# Fitting a nanobody to an acidic face of a MarR-type protein

How does a binder grip a surface where carboxylates alternate with small nonpolar side chains? Charged groups give up water reluctantly, and an alanine or a valine offers little area to bury. That was the problem posed by this site on an HTH marR-type domain-containing protein from Actinomycetes.

The target sequence: MASILLAMNDAPTDYLSLDSQLCFSIYRASRAVVRSYRPLLDELGLTYPQYLVMLVLWEADEPVPLKFIDSRLGLDSGTLTPLLKRLEKQGFVERRRDPADERRTLASLTADGDALRSRAECIPEAMAEAYEKLGLDLVEFKESLDVLAATPVDVELPWPSEEDFVR

The starting binder, a nanobody of 116 residues: EVQLVESGGGLVQAGGSLRLSCAASGSFSGSIVSGWYRQAPGKQRVVVASIGARGLAVYSNSVKGRFTISRDNAKNTVYLQMNSLKPEDTAVYYCWLFTRLGQRYWGQGTQVTVSS

Numbering runs sequentially along each chain, with no antibody scheme. All structures were computed, and every verdict came from a prediction about the interface rather than a measured affinity.

At the start, the binder's CDR2 lay against the target helix bearing Glu143. CDR3 reached from the target's Ala150 to a second patch around Phe68, Ser71 and Arg72, while framework residues met the loop from Thr151 to Glu156. Each mutant was built from the best design so far, which I will call the parent, and compared with it.

## Where CDR3 and CDR2 met the target

We begin in CDR3 with Leu101His. The binder's leucine rested against the target's Phe68 and Arg72. Predicted affinity was essentially unchanged, and the parent stayed. The histidine only grazed Phe68, Ser71 and Arg72, and the binder's Gly102 lost its backbone hydrogen bond to Ser71. Apparently these contacts contributed little in this setting.

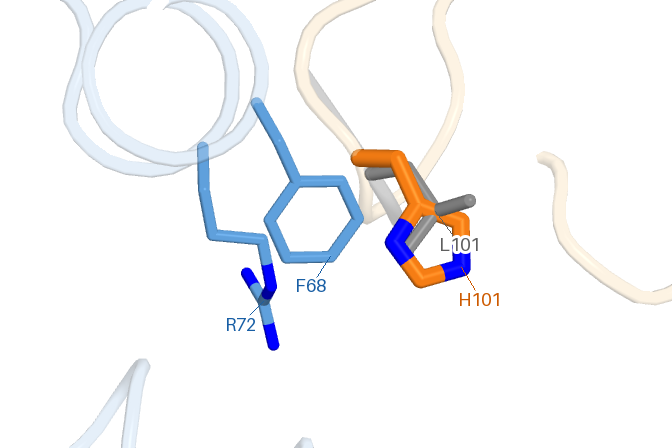
Leu101His beside the target's Phe68 and Arg72, with the old side chain in gray, the new one in orange and target residues in blue. Here and below, any dashes link polar atoms that lie close in one sampled model; a bond that most other predictions lack is treated as absent in the text.

Over in CDR2 came Arg54His. This arginine lay along the target's Val139 and Glu143, and its backbone made a hydrogen bond to Glu143. The mutant was far less likely to bind, by the model, and was dropped. No reliable pose emerged, so there were no new contacts to inspect. Histidine is shorter and mostly neutral, and the loss of a positive charge beside an acidic helix may have mattered.

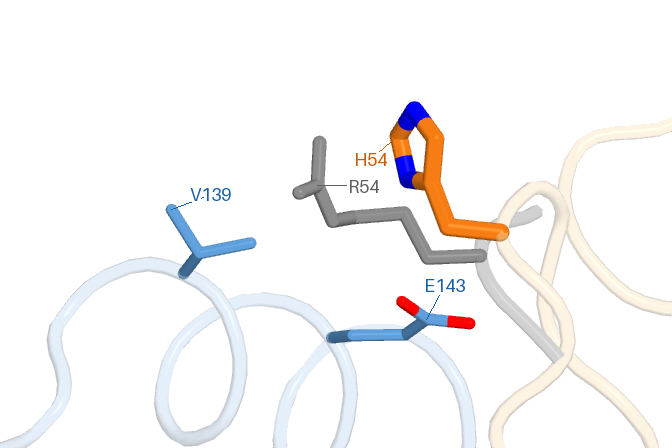
Arg54His, shown with the target's Val139 and Glu143.

Arg100Lys altered a CDR3 arginine that formed a salt bridge with the target's Glu59 and a backbone hydrogen bond to Arg72, whose like charge sat close by. The calculation had no real preference, so arginine remained. Lysine kept the backbone bond but lost both the salt bridge and the close approach of like charges, and the bond from the binder's Gly102 to Ser71 disappeared too. Perhaps the lost attraction and the relieved repulsion roughly cancelled.

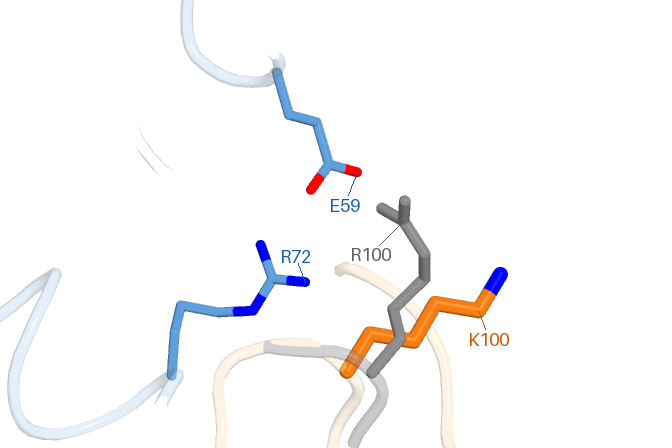
Arg100Lys, shown with the target's Glu59 and Arg72.

Further along CDR3 was Arg104Tyr. The arginine leaned on the target's Ala150 and hydrogen-bonded to its backbone. Predicted affinity rose, and this mutant became the parent. Tyrosine made the same kinds of contact with the same alanine, so the contacts alone did not explain the gain. Plausibly a ring with a hydroxyl suited this uncharged patch, offering a hydrogen bond with less flexibility and no charge to strip of water.

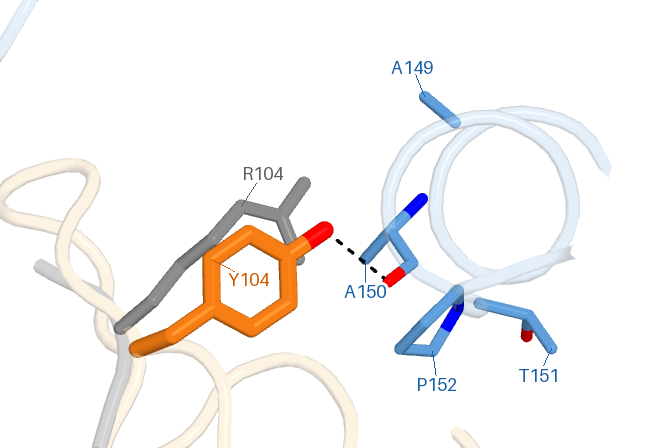
Arg104Tyr, shown with the target's Ala149, Ala150, Thr151 and Pro152.

## CDR2 along the Glu143 helix

With Tyr104 in place, the next replacement was Gly52Ala, at a glycine that scarcely reached the target's Glu143 and Val147. By the model, binding was about as likely as before, and the replacement was not kept. The new methyl group met Glu143, and the binder's Leu56 traded contact with Ser144 for Glu140. Elsewhere, the binder's Gln44 settled against Glu156 and its Tyr104 against Pro152. There seemed to be room for a methyl, but little reward for adding only that.

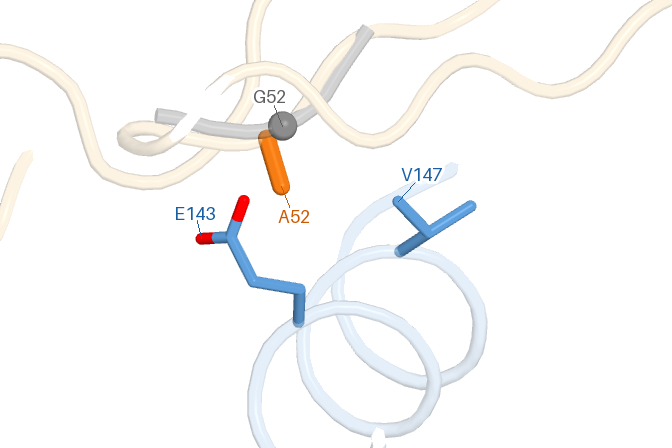
Gly52Ala, shown with the target's Glu143 and Val147.

Then came a pair, Arg54Gly + Leu56Phe. Arg54 touched the target's Val139 and Glu143, Leu56 touched Glu143 and Ser144, and both bonded to Glu143 through the backbone. The calculation disfavored the pair, and the parent stood. Both backbone bonds survived, the phenylalanine extended to Glu140, and the binder's Tyr104 reached Pro152. However, glycine offered no side-chain packing, and the binder's Ala53 lost its backbone bond to Glu143. Removing the arginine was a reasonable suspect, though this mutant could not separate the two replacements.

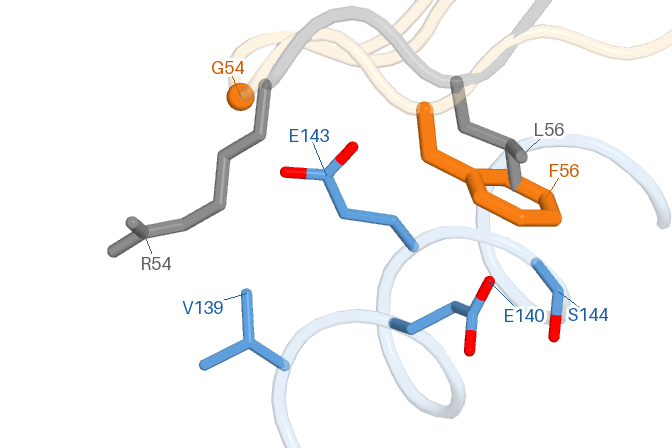
Arg54Gly + Leu56Phe, shown with the target's Val139, Glu140, Glu143 and Ser144.

Arg54Phe put an aromatic ring in place of the arginine lying across the target's Val139 and Glu143. Predicted affinity fell steeply, and the mutant was discarded. The model could not place the binder with confidence. As with histidine, I can only infer that a neutral ring was a poor substitute for a flexible cation among carboxylates.

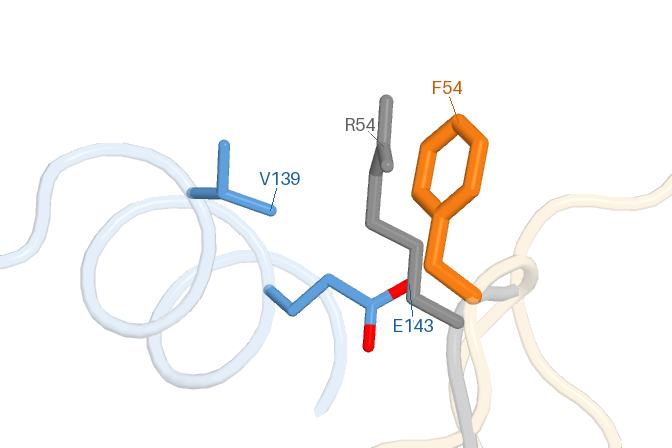
Arg54Phe, shown with the target's Val139 and Glu143.

Arg54Leu offered an aliphatic side chain for the same contacts with Val139 and Glu143. It was predicted to destabilize the complex severely, so arginine stayed. Leucine still touched Glu143 and kept the backbone bond, but the Val139 contact was gone, along with the bond from the binder's Ala53 to Glu143. Hydrocarbon contact with the glutamate was apparently not enough.

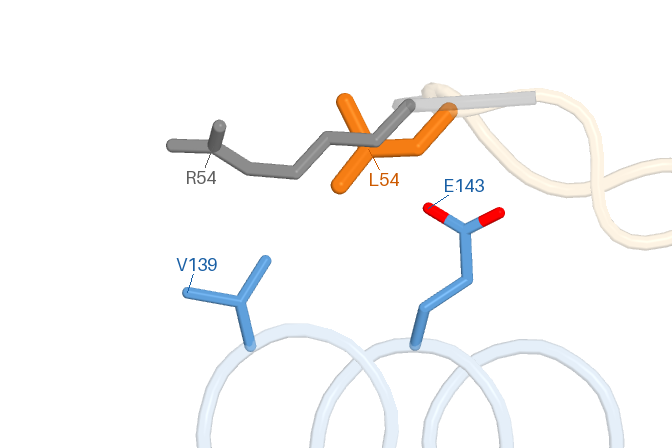
Arg54Leu, shown with the target's Val139 and Glu143.

## The Ala150 patch and the neighboring helix turns

In CDR3, Phe98Met replaced a ring that sat against the target's Ala150. The calculation strongly disfavored this mutant, and it went no further. It yielded no trustworthy pose, which left the cause uncertain. The rigid ring may have covered the small alanine, or supported the shape of CDR3, in a way that flexible methionine could not.

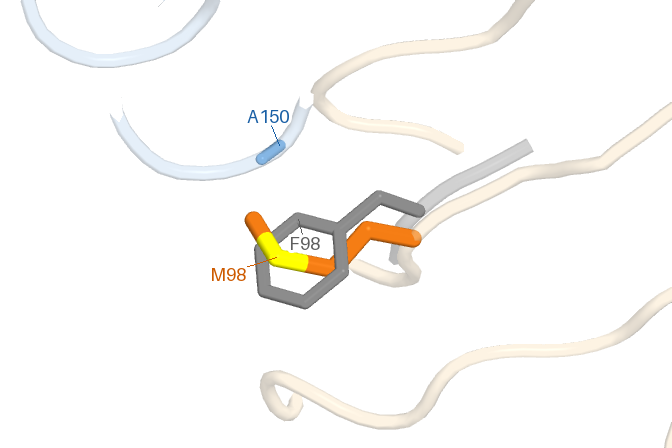
Phe98Met, shown with the target's Ala150.

Back in CDR2, Arg54Tyr brought a hydroxyl-bearing ring to the position facing the target's Val139 and Glu143. The model judged it less likely to bind, and the parent was retained. Tyrosine kept the packing and backbone bond with Glu143 but not the Val139 contact, while the binder's Tyr104 reached Pro152. The penalty was milder than with phenylalanine, perhaps because the hydroxyl suited the polar surroundings, but the charge was still missing.

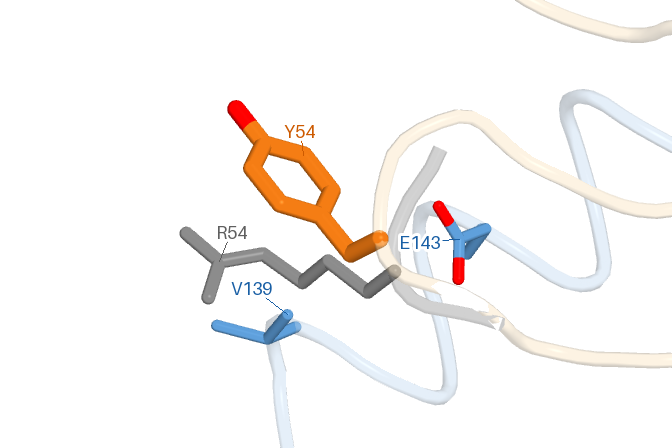
Arg54Tyr, shown with the target's Val139 and Glu143.

Gly52Ala + Leu56Phe combined two replacements we have already met. In the parent, Gly52 hardly touched the target's Glu143 and Val147, while Leu56 lay against Glu143 and Ser144. Together they were predicted to stabilize the complex, and this mutant became the parent, carrying Ala52, Phe56 and Tyr104.

Alanine met Glu143, and the phenylalanine spread across Glu140, Glu143, Ser144 and Val147 while keeping its backbone bond. The binder's Tyr104 also gained contact with Pro152. A broad ring covering successive helix turns was an attractive explanation. But Ala52 alone had been neutral and Phe56 was never tested alone, so the gain may have required both.

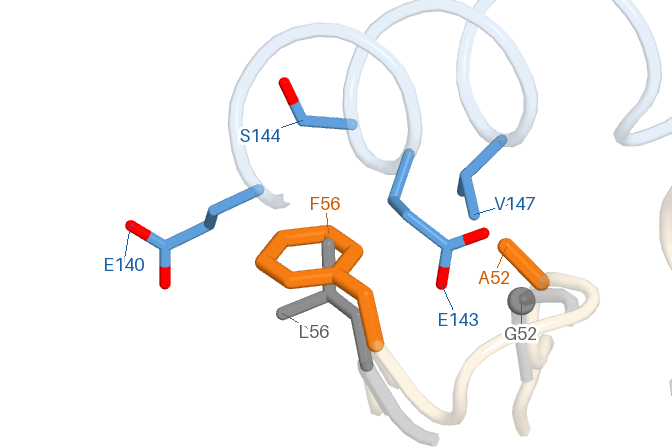
Gly52Ala + Leu56Phe, shown with the target's Glu140, Glu143, Ser144 and Val147.

Phe56Tyr added a hydroxyl to that ring spanning the target's Glu140, Glu143, Ser144 and Val147. Predicted affinity held steady, and phenylalanine stayed. Tyrosine reproduced the ring's contacts and backbone bond, although the binder's Trp106 lost a contact with Pro152. The hydroxyl found no new partner on the target, suggesting that the ring did the work.

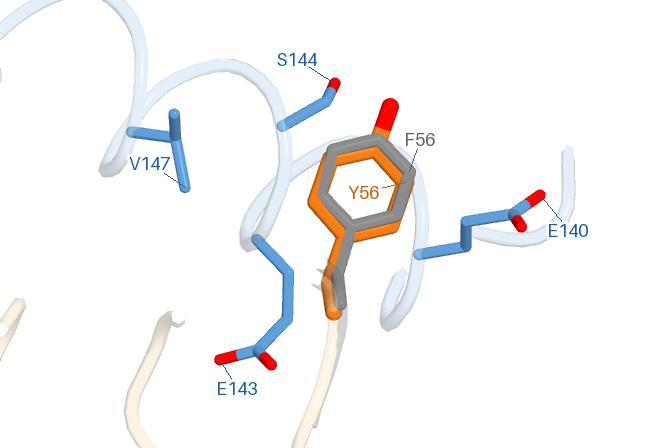
Phe56Tyr, shown with the target's Glu140, Glu143, Ser144 and Val147.

Arg54Leu was then tried in this parent, where the arginine touched the target's Glu143 and bonded to it through the backbone, but no longer lay against Val139. Predicted affinity fell, less sharply than in the earlier background, and arginine was kept. Leucine made the same kinds of contact, so these did not account for the loss. Every replacement at this position had removed a positive charge, which pointed to longer-range attraction to the acidic helix, even though no salt bridge appeared there.

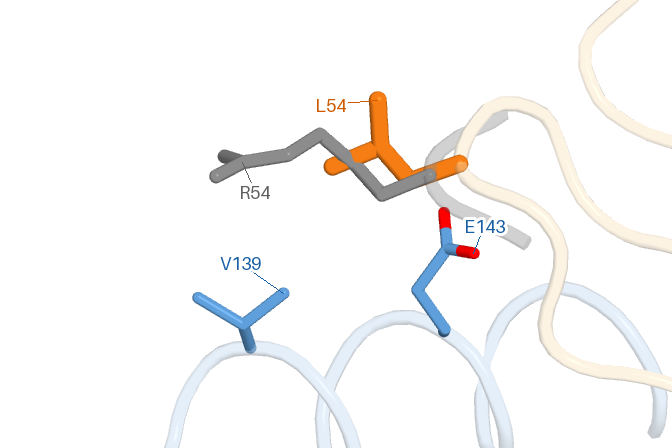
Arg54Leu in the parent carrying Ala52 and Phe56, shown with the target's Val139 and Glu143.

Next door, Ala53Val enlarged a residue whose contact with the target was a backbone hydrogen bond to Glu143. The calculation neither favored nor disfavored it, and alanine remained. Valine preserved the bond and added nothing, as one might expect where the main chain supplied the interaction.

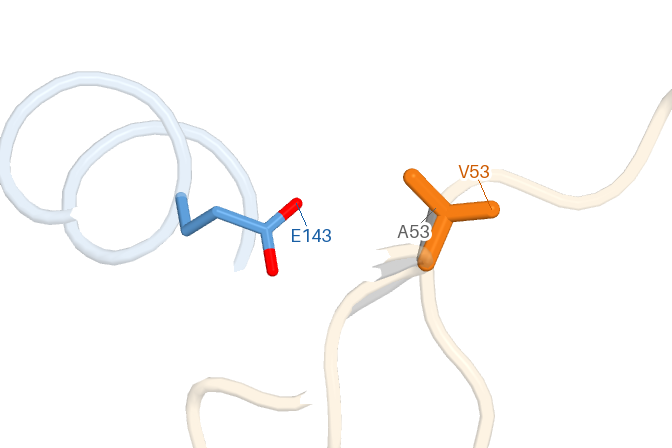
Ala53Val, shown with the target's Glu143.

## CDR3 beside Ser71 and Arg72

Gly102Asn added a side chain at a glycine that, in this parent, only brushed the target's Ser71. The mutant was more likely to bind, by the model, and became the parent. Asparagine hydrogen-bonded to the backbone of Ser71 and Arg72, and the binder's Leu101 gained contact with Ser71. These target residues lay near the end of a helix, where backbone groups often lack partners, and a short, neutral amide probably satisfied them without adding charge beside Arg72.

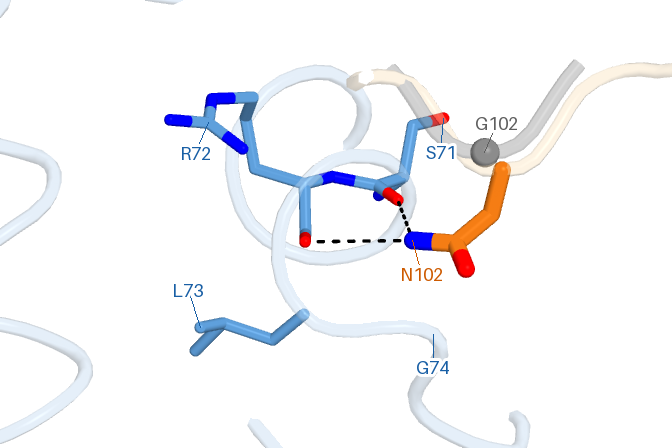
Gly102Asn, shown with the target's Ser71, Arg72, Leu73 and Gly74.

## The interface as a whole

That mutant was the best design overall, carrying Gly52Ala + Leu56Phe + Gly102Asn + Arg104Tyr. The calculation favored it greatly over the starting nanobody and placed its interface with confidence.

The final sequence: EVQLVESGGGLVQAGGSLRLSCAASGSFSGSIVSGWYRQAPGKQRVVVASIAARGFAVYSNSVKGRFTISRDNAKNTVYLQMNSLKPEDTAVYYCWLFTRLNQYYWGQGTQVTVSS

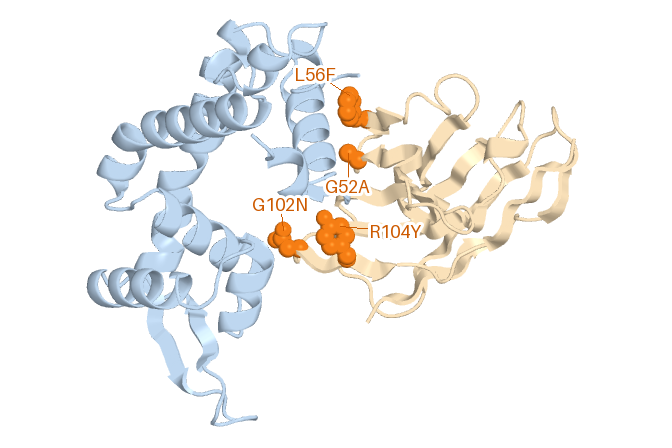
The whole final complex, with the target in pale blue, the binder in pale orange and side chains that differ from the start as orange spheres.

So what did this target want? Along its acidic helix, the predictions favored a CDR2 whose backbone, from positions 53 to 56, hydrogen-bonded to Glu143. They favored arginine at 54 and an aromatic ring at 56, either phenylalanine or tyrosine, accompanied by alanine at 52. Position 53 accepted alanine or valine.

Around the target's Ala150 and Pro152, they favored the binder's Phe98 and Tyr104. The binder's Val33 and Trp96 also covered this region, while its Ser50, Arg45 and Gln44 made polar contacts with Thr151, Asp154 and Glu156, respectively, though none of these was varied. At the target's Ser71 and Arg72, the preference was for asparagine at 102, whereas lysine at 100 and histidine at 101 made little difference.

The predictions argued most strongly against trading Arg54 for an uncharged residue or Phe98 for methionine. They favored keeping the positive charge beside the acidic helix, laying rings over the small nonpolar side chains, and offering hydrogen bonds to the target's exposed backbone.